# Side-chain swaps in an antibody Fv against a Mucilaginibacter transcriptional regulator

The target was a transcriptional regulator from Mucilaginibacter, or possibly one domain of it.

Target sequence: MSEIKHITDFFGQAQADKRLGRVHLSLCMALSTYWQANHCRMPFRVTRKRLMELARIYSTATYHKCIKEMVAFGYIEYKPNYNYYKGTQVRLLSLN

Starting Fv, numbered sequentially along each chain: VH: EVQLQESGPGLVKPGGSLSLSCAASGFTYSIDIMSWVRQTPERGLEWVAYINDDPDDKYAPSTVKGRFTVSRDNAKNTLYLQMNSLTSEDTAVYYCAALVFLGDTVREYWGQGTLVTVSS VL: DIQMTQSPASLSASVGDRVTITCRASENIDDDLAWYQQKPGKSPKLLVYNADTLAEGVPSRFSGSGSGTDFSLTISSLQPEDFATYYCQHGILTSSTFGSGTKLEIK

Folding the sequences together gives this model.
Amino acid sequence: MSEIKHITDFFGQAQADKRLGRVHLSLCMALSTYWQANHCRMPFRVTRKRLMELARIYSTATYHKCIKEMVAFGYIEYKPNYNYYKGTQVRLLSLN
Amino acid sequence: EVQLQESGPGLVKPGGSLSLSCAASGFTYSIDIMSWVRQTPERGLEWVAYINDDPDDKYAPSTVKGRFTVSRDNAKNTLYLQMNSLTSEDTAVYYCAALVFLGDTVREYWGQGTLVTVSS
Amino acid sequence: DIQMTQSPASLSASVGDRVTITCRASENIDDDLAWYQQKPGKSPKLLVYNADTLAEGVPSRFSGSGSGTDFSLTISSLQPEDFATYYCQHGILTSSTFGSGTKLEIK
Repeated sequence: MSEIKHITDFFGQAQADKRLGRVHLSLCMALSTYWQANHCRMPFRVTRKRLMELARIYSTATYHKCIKEMVAFGYIEYKPNYNYYKGTQVRLLSLN
Repeated sequence: EVQLQESGPGLVKPGGSLSLSCAASGFTYSIDIMSWVRQTPERGLEWVAYINDDPDDKYAPSTVKGRFTVSRDNAKNTLYLQMNSLTSEDTAVYYCAALVFLGDTVREYWGQGTLVTVSS
Repeated sequence: DIQMTQSPASLSASVGDRVTITCRASENIDDDLAWYQQKPGKSPKLLVYNADTLAEGVPSRFSGSGSGTDFSLTISSLQPEDFATYYCQHGILTSSTFGSGTKLEIK
């Protein structure tokens, strides 16, 4: 039940934010898929290749720009190369 | 069936350059991380390069930064290490390693190592 | 960089013994610690990652413990194939370092 509220709050804020476009919203959907596949745990591991495939992002430049903006706007934490055995870690953030 | 094979041993004079390769075969999954680790009896194990499936997401420690460049060819499943401005302190056995994330588990594979000797 | 102090440097033990090897980080690394086994002429083999998670295929007589700065690897009943050199490793890539190793020899 708390997982549904967390993701609903995340999407609700993202959909209302005029700074976010189609690519950001597609990335949000892809991140939610990863979160669910990781048993709704936070943080969760992603790989760039798979996340880009799910989000239909075909340019690495677009991917990094979108990730940077999502971090700067307070939607995610993104810790690349955090730990060799943990990989790239993402946390979806709840916004007030 | 899963194998990592480094290029054969190399002998290089100080100041020279050498390119190592590591061919991965038998993998049925994408390799998430590839790395180079070197070893000497005096210094032990030293991690010298890392790269994931994003060519911009790579790292080398300060001891070799600017001199060593890691890259990978995902179509050939091959890892490369370009080593420049070599000194005798770079003499070591160089291992290739691969990491695969399978759900909540991790599998790690190592090559047998290749000797790089830097001496006049 | 984070320094990893490993002790003892060498250890003699008999088959069946309980053996504990320690590793200390110069600063807090949470659970970002791995243990490796290496036999002469062979590449390293991952035993434990994230401080206490056994790698696939590693016998249950191996266990890792600790968090923060103090970590240990324990072999509950030493077997002939366990005589090797053991390394700890801090797993944060931008500052990753290996310990100097502990050589485990037959008494």

All structures and all effects on binding described here were computed by modelling, and none was measured.

## 1. Heavy-chain Y50→F/D54→R

The starting Fv served as the first template, the design against which a variant was judged. In its CDR-H2, Y50 hydrogen-bonded to target N81, while D54 formed a salt bridge with target R48 and a hydrogen bond to H64.

Predicted binding was reduced, and the variant could not be docked with confidence. Losing the tyrosine hydroxyl or reversing the charge beside R48 could have been responsible.

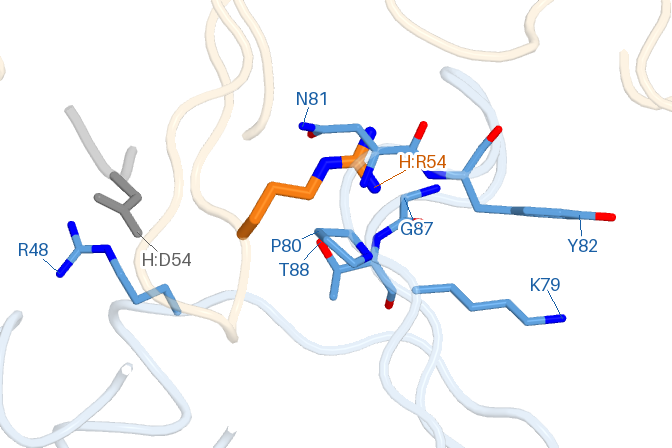
Heavy-chain D54→R, overlaid on the template's pose with target R48, N81 and Y82, showing the old side chain in gray, the new in orange and target residues in blue. Each close-up shows one of several predicted models, with close polar atoms joined by dashes; some don't hold up in repeat predictions, and the text doesn't count them.

## 2. Heavy-chain D32→L/Y50→Q

D32, in CDR-H1, only grazed target T47, and Y50 supplied the hydrogen bond to target N81.

This pair also reduced predicted binding and left the pose uncertain. Glutamine can hydrogen-bond but lacks tyrosine's reach and ring. Both weakened variants had lost Y50, which cast suspicion on that change without isolating it.

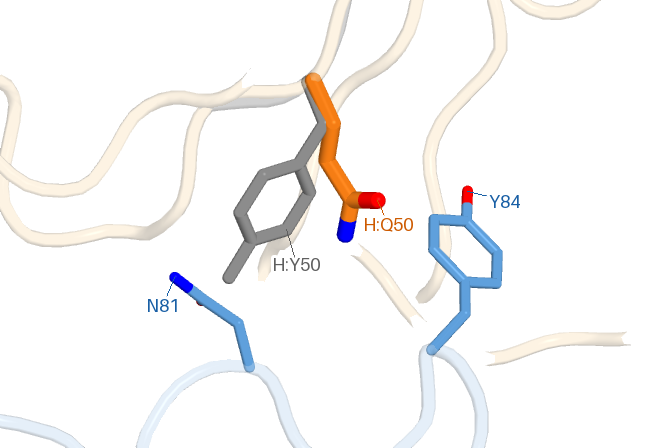
Heavy-chain Y50→Q, overlaid on the template's pose with target N81 and Y84.

## 3. Light-chain D31→F/Y49→L

D31, in CDR-L1, formed a salt bridge with target K86, and framework Y49 lay against target Y85.

Predicted binding fell, with no dependable model of the complex. Phenylalanine cannot balance a lysine's charge and leucine offers no aromatic face, so either swap may have hurt.

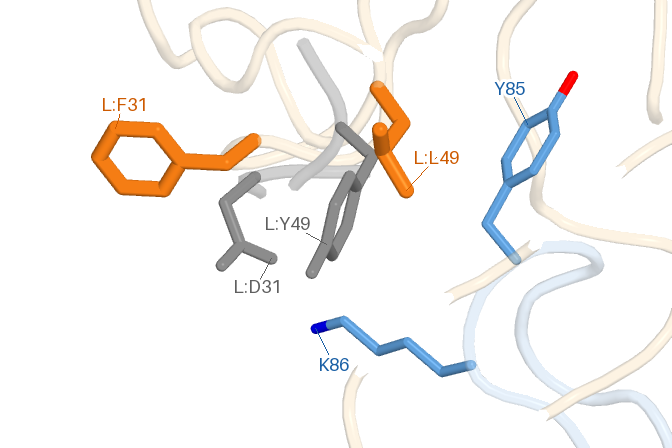
Light-chain D31→F/Y49→L with target Y85 and K86.

## 4. Heavy-chain D56→I and light-chain N50→K

Heavy-chain D56, in CDR-H2, brushed target H64. Light-chain N50, in CDR-L2, rested against target K86.

The result was reduced predicted binding and another unresolved pose. Placing a lysine beside target K86 while removing an acid plausibly suited this basic surface poorly.

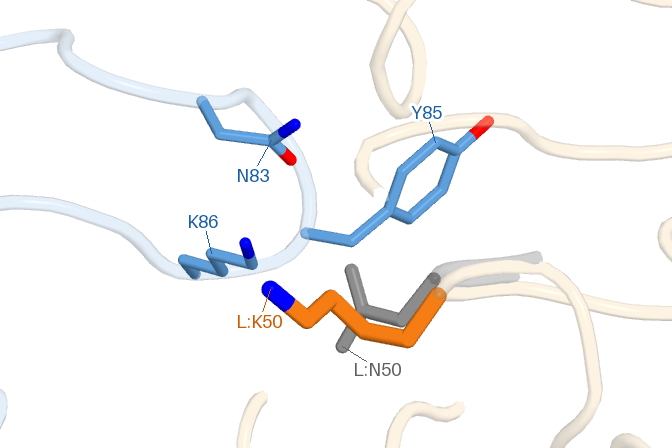
Light-chain N50→K, overlaid on the template's pose with target N83, Y85 and K86.

## 5. Heavy-chain D32→N and light-chain I92→V

Heavy-chain D32 made only glancing contact with target T47, as did light-chain I92, in CDR-L3, with target Y82.

Predicted binding was essentially unchanged, and the template stayed. The pose was too uncertain to read, but conservative swaps at marginal contacts might be expected to matter little.

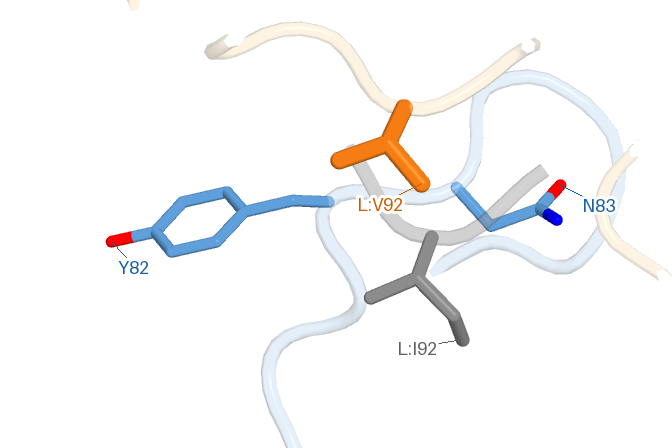
Light-chain I92→V with target Y82 and N83.

## 6. Heavy-chain L99→A and light-chain L93→M

Heavy-chain L99, in CDR-H3, packed against target Y84 and Y85. Light-chain L93, in CDR-L3, touched target N81 and Y84.

The swaps left predicted binding about level and were not kept. A99 still met Y84 but no longer reached Y85. M93 packed against Y82 and Y84 and made a backbone hydrogen bond with Y82, so gains and losses may have cancelled.

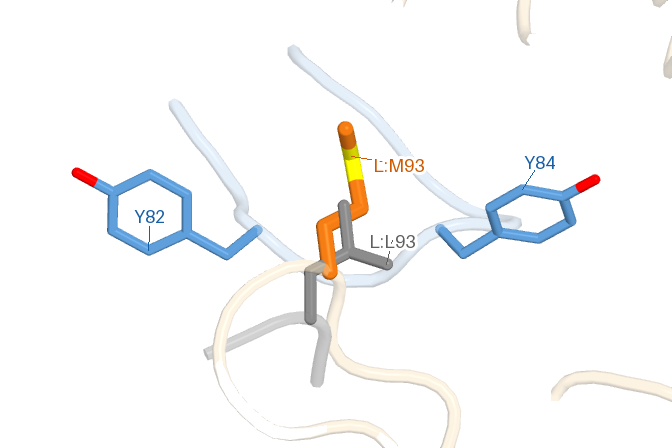
Light-chain L93→M with target Y82 and Y84, the old binder superposed on the new pose.

## 7. Light-chain G91→V/I92→D

In CDR-L3, G91 shared a backbone hydrogen bond with target Y84, and I92 just reached target Y82.

Predicted binding improved, and this variant became the template. V91 gave up that hydrogen bond but packed against target N83, Y84 and Y85, while D92 remained peripheral. Target Y85 lost its contacts with light-chain A34 and Q89 and picked up heavy-chain V106 and a hydrogen bond from E108. Valine probably filled space that glycine had left empty, though the added acid may also have helped.

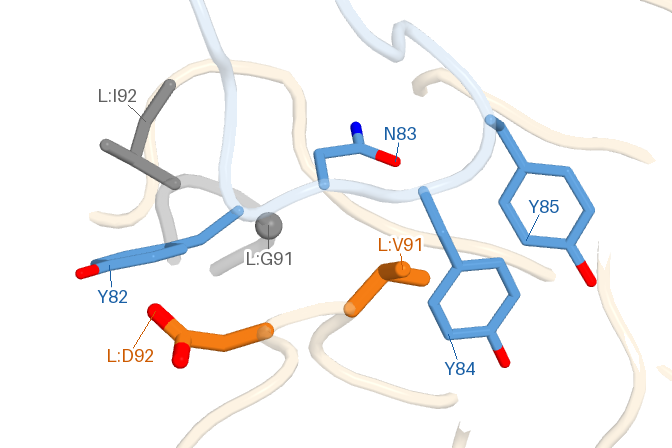
Light-chain G91→V/I92→D with target Y82, N83, Y84 and Y85.

## 8. Heavy-chain F101→Y and light-chain L33→V

Heavy-chain F101, in CDR-H3, lay against target R45 and T47. Light-chain L33, in CDR-L1, had no persistent target contact.

Both swaps were carried forward, because predicted binding improved. Y101 kept the packing and added a hydrogen bond to the backbone of target Y84, while V33 stayed out of contact. Heavy-chain D57 also gained a salt bridge with target R48, and heavy-chain T105 a backbone hydrogen bond to target R45. The new hydroxyl was the likeliest cause, since it could anchor a ring that already fitted.

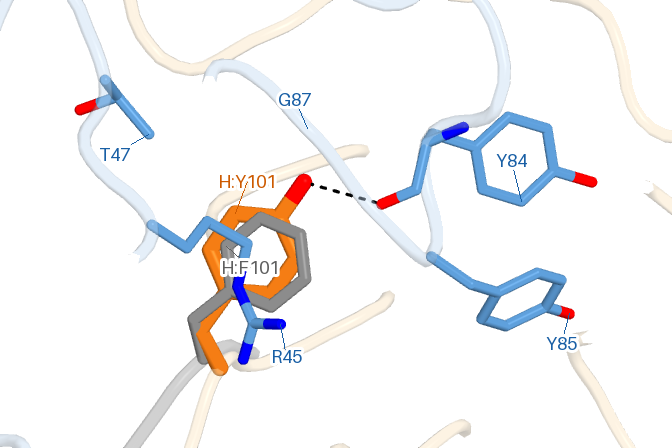
Heavy-chain F101→Y with target R45, T47, Y84 and Y85.

## 9. Heavy-chain S30→D and light-chain L93→K

Heavy-chain S30, in CDR-H1, made no steady contact with the target. In this template, light-chain L93 packed against target Y82 and Y84 and shared a backbone hydrogen bond with Y82.

Improved predicted binding made this the next template. K93 kept the Y82 contacts but left Y84, D30 found no lasting partner, and the salt bridge from heavy-chain D57 to target R48 disappeared. These contacts did not account for the gain.

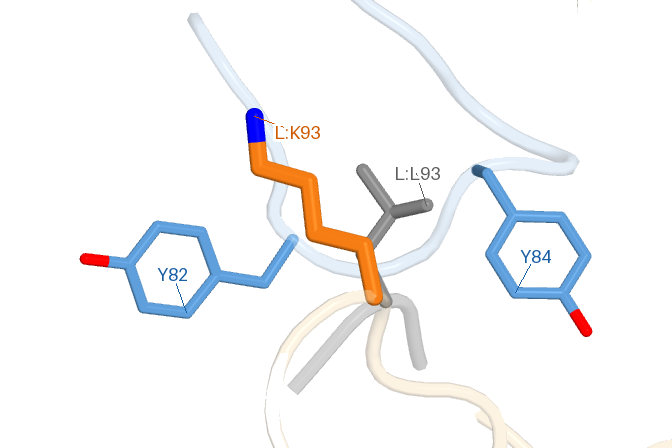
Light-chain L93→K with target Y82 and Y84.

## 10. Heavy-chain D53→T/V106→L

D53, in CDR-H2, hydrogen-bonded to target T47 and met target K49 through packing and a backbone hydrogen bond. V106, in CDR-H3, rested on target Y85.

Predicted binding was reduced. L106 still packed against Y85, but T53 only skimmed T47 and K49. The aspartate seemed the more important loss, as threonine lacks its charge and did not reproduce its hydrogen bonds.

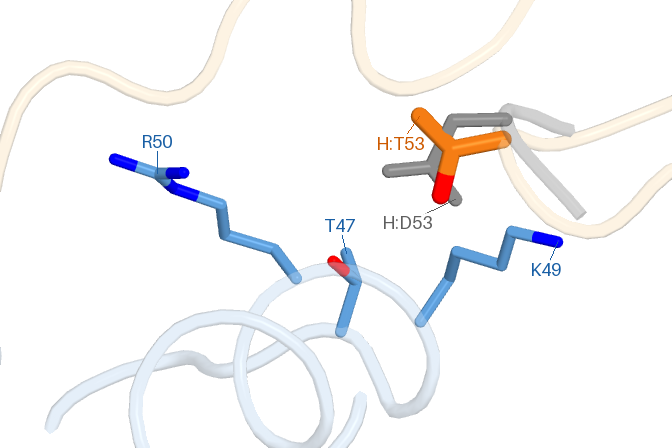
Heavy-chain D53→T with target T47, K49 and R50.

## 11. Light-chain N50→S/K93→R

N50 now hydrogen-bonded to target N83 as well as lying against K86. K93 held target Y82 through packing and a backbone hydrogen bond.

Predicted binding dropped sharply. R93 kept lysine's contacts, whereas S50 lost N83 and scarcely reached K86. Heavy-chain D53 lost its bond to target T47, and target Y85 traded heavy-chain V106 and E108 for light-chain A34 and Q89. Serine was probably too short to replace the amide, although an effect of arginine could not be excluded.

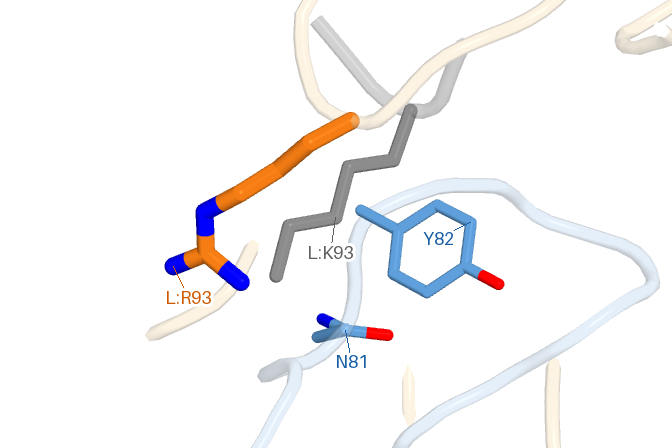
Light-chain K93→R with target N81 and Y82, the old binder superposed on the new pose.

## 12. Heavy-chain D54→R/D57→E

In CDR-H2, D54 formed a salt bridge with target R48, while D57 had no stable partner.

Predicted binding improved, and the pair entered the template. R54 packed against target M52, despite sitting near the like charge of R48. Heavy-chain D56 took over the salt bridge to R48, which E57 touched only lightly. The neighbouring acids may have made room for an arginine whose long side chain added packing. D54→R had also appeared in variant 1, so its effect seemed to depend on the template or the accompanying swap.

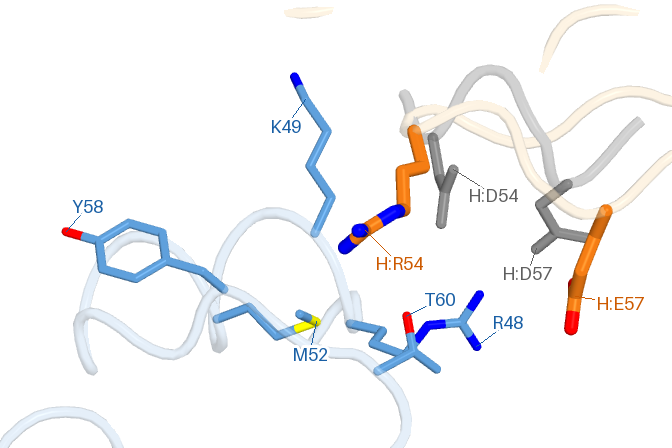
Heavy-chain D54→R/D57→E with target R48, K49 and M52.

## 13. Heavy-chain D56→E and light-chain N50→Y

Heavy-chain D56 provided the salt bridge to target R48. Light-chain N50 bonded to target N83 and lay against K86.

A large reduction in predicted binding followed, and no reliable pose emerged. Glutamate kept the charge but lengthened its reach, and tyrosine may have crowded a site that suited a small amide. The two effects could not be separated.

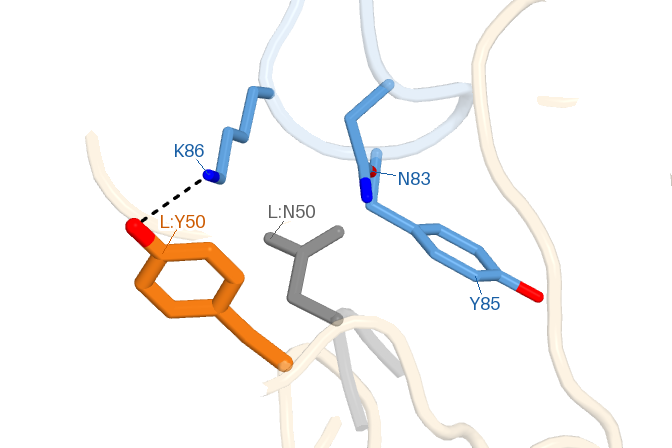
Light-chain N50→Y with target N83, Y85 and K86.

## 14. Heavy-chain D104→N and light-chain K93→Y

Heavy-chain D104, in CDR-H3, formed a salt bridge with target R41. Light-chain K93 had its packing and backbone bond with target Y82.

Predicted binding was greatly reduced. Y93 preserved those contacts and added packing against target Y84, but N104 only brushed target N38, R41 and R45. Because asparagine keeps aspartate's shape without its charge, the broken salt bridge was the more likely explanation.

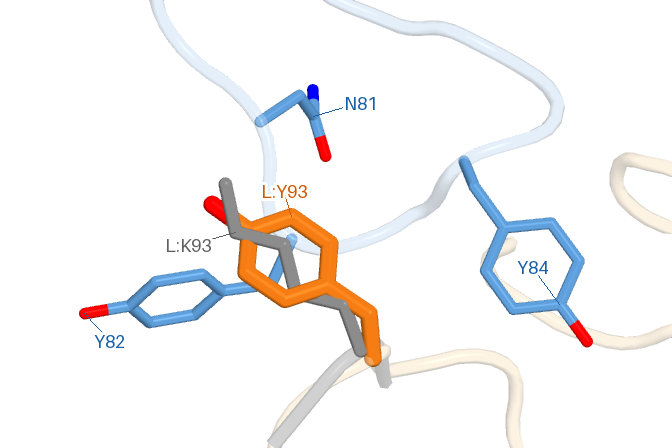
Light-chain K93→Y with target N81, Y82 and Y84.

## 15. Heavy-chain Y101→Q and light-chain D92→S

Heavy-chain Y101 packed against target R45 and T47 and bonded to the backbone of Y84. Light-chain D92 had come to rest against target Y82.

Together the swaps lowered predicted binding substantially. Q101 retained only T47, and S92 grazed Y82 and Y84. Heavy-chain D53, D104 and T105 also lost their bonds to target T47, R41 and R45, respectively. The ring may have braced this whole patch, though D92→S could have contributed.

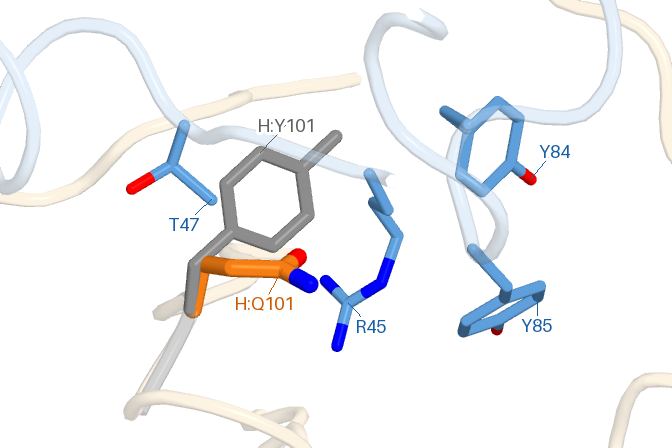
Heavy-chain Y101→Q with target R45, T47, Y84 and Y85, the old binder superposed on the new pose.

## 16. Heavy-chain R54→D and light-chain D31→P

Heavy-chain R54 lay against target M52 and close to R48. Light-chain D31 still formed its salt bridge with target K86.

Predicted binding was much reduced, and the complex could not be modelled confidently. Aspartate at heavy-chain 54 had been tolerated in earlier templates, which pointed toward the proline: it removed a charge and could have distorted CDR-L1. Losing the arginine's packing may have added to the cost.

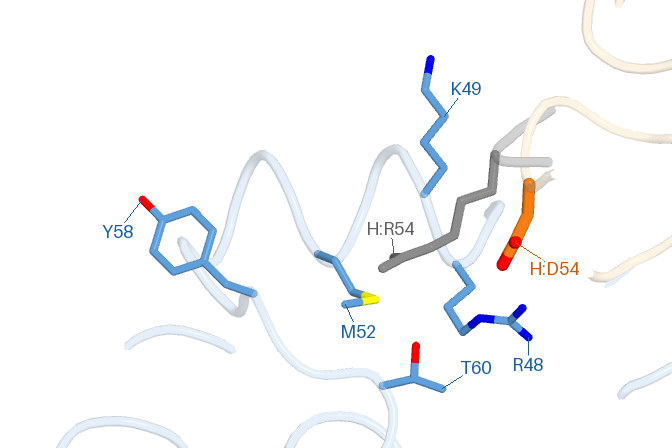
Heavy-chain R54→D, overlaid on the template's pose with target R48, K49 and M52.

## The best design and what the target favors

Variant 12 was the best overall, with a confidently modelled interface and predicted binding far above that of the start. It carried heavy-chain S30→D/D54→R/D57→E/F101→Y and light-chain L33→V/G91→V/I92→D/L93→K.

Final sequence: VH: EVQLQESGPGLVKPGGSLSLSCAASGFTYDIDIMSWVRQTPERGLEWVAYINDRPDEKYAPSTVKGRFTVSRDNAKNTLYLQMNSLTSEDTAVYYCAALVYLGDTVREYWGQGTLVTVSS VL: DIQMTQSPASLSASVGDRVTITCRASENIDDDVAWYQQKPGKSPKLLVYNADTLAEGVPSRFSGSGSGTDFSLTISSLQPEDFATYYCQHVDKTSSTFGSGTKLEIK

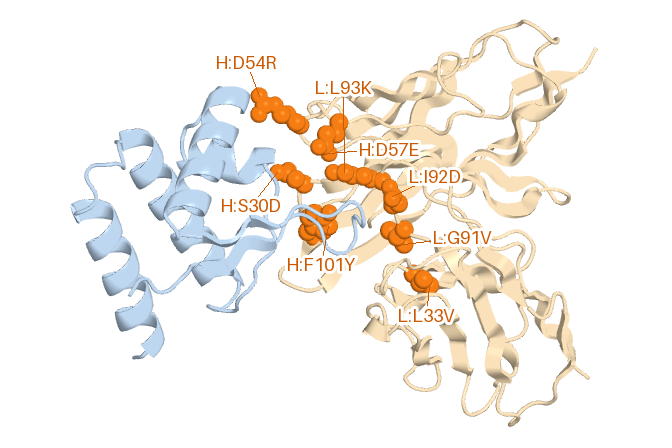
The final complex, with the target in pale blue, the binder in pale orange and side chains that differ from the start as orange spheres.

The predictions favored close packing around the target loop from Y82 to K86. Target Y84 and Y85 were enclosed by hydrophobic and aromatic side chains, including light-chain V91 and Y49 and heavy-chain Y50, L99 and V106, with light-chain Y36 and Q89 and heavy-chain E108 supplying hydrogen bonds. Tyrosine suited heavy-chain 101, where it both packed against target R45 and T47 and bonded to the Y84 backbone. A small amide suited light-chain 50, beside target N83. Light-chain 93 held target Y82 by packing and a backbone bond, and the best design had lysine there for reasons that remained unclear.

Around that core, the models favored aspartates facing the target's basic residues: light-chain D31 and D32 at K86, and heavy-chain D104 at R41, D56 at R48 and D53 at T47 and K49. Heavy-chain R54, against target M52, was an exception that was favored with acidic neighbours and Y50 in place.

The predictions argued against removing those acids, replacing light-chain N50, or giving up the ring at heavy-chain 101. Since every swap was made in a pair, these preferences remained inferences about the individual positions.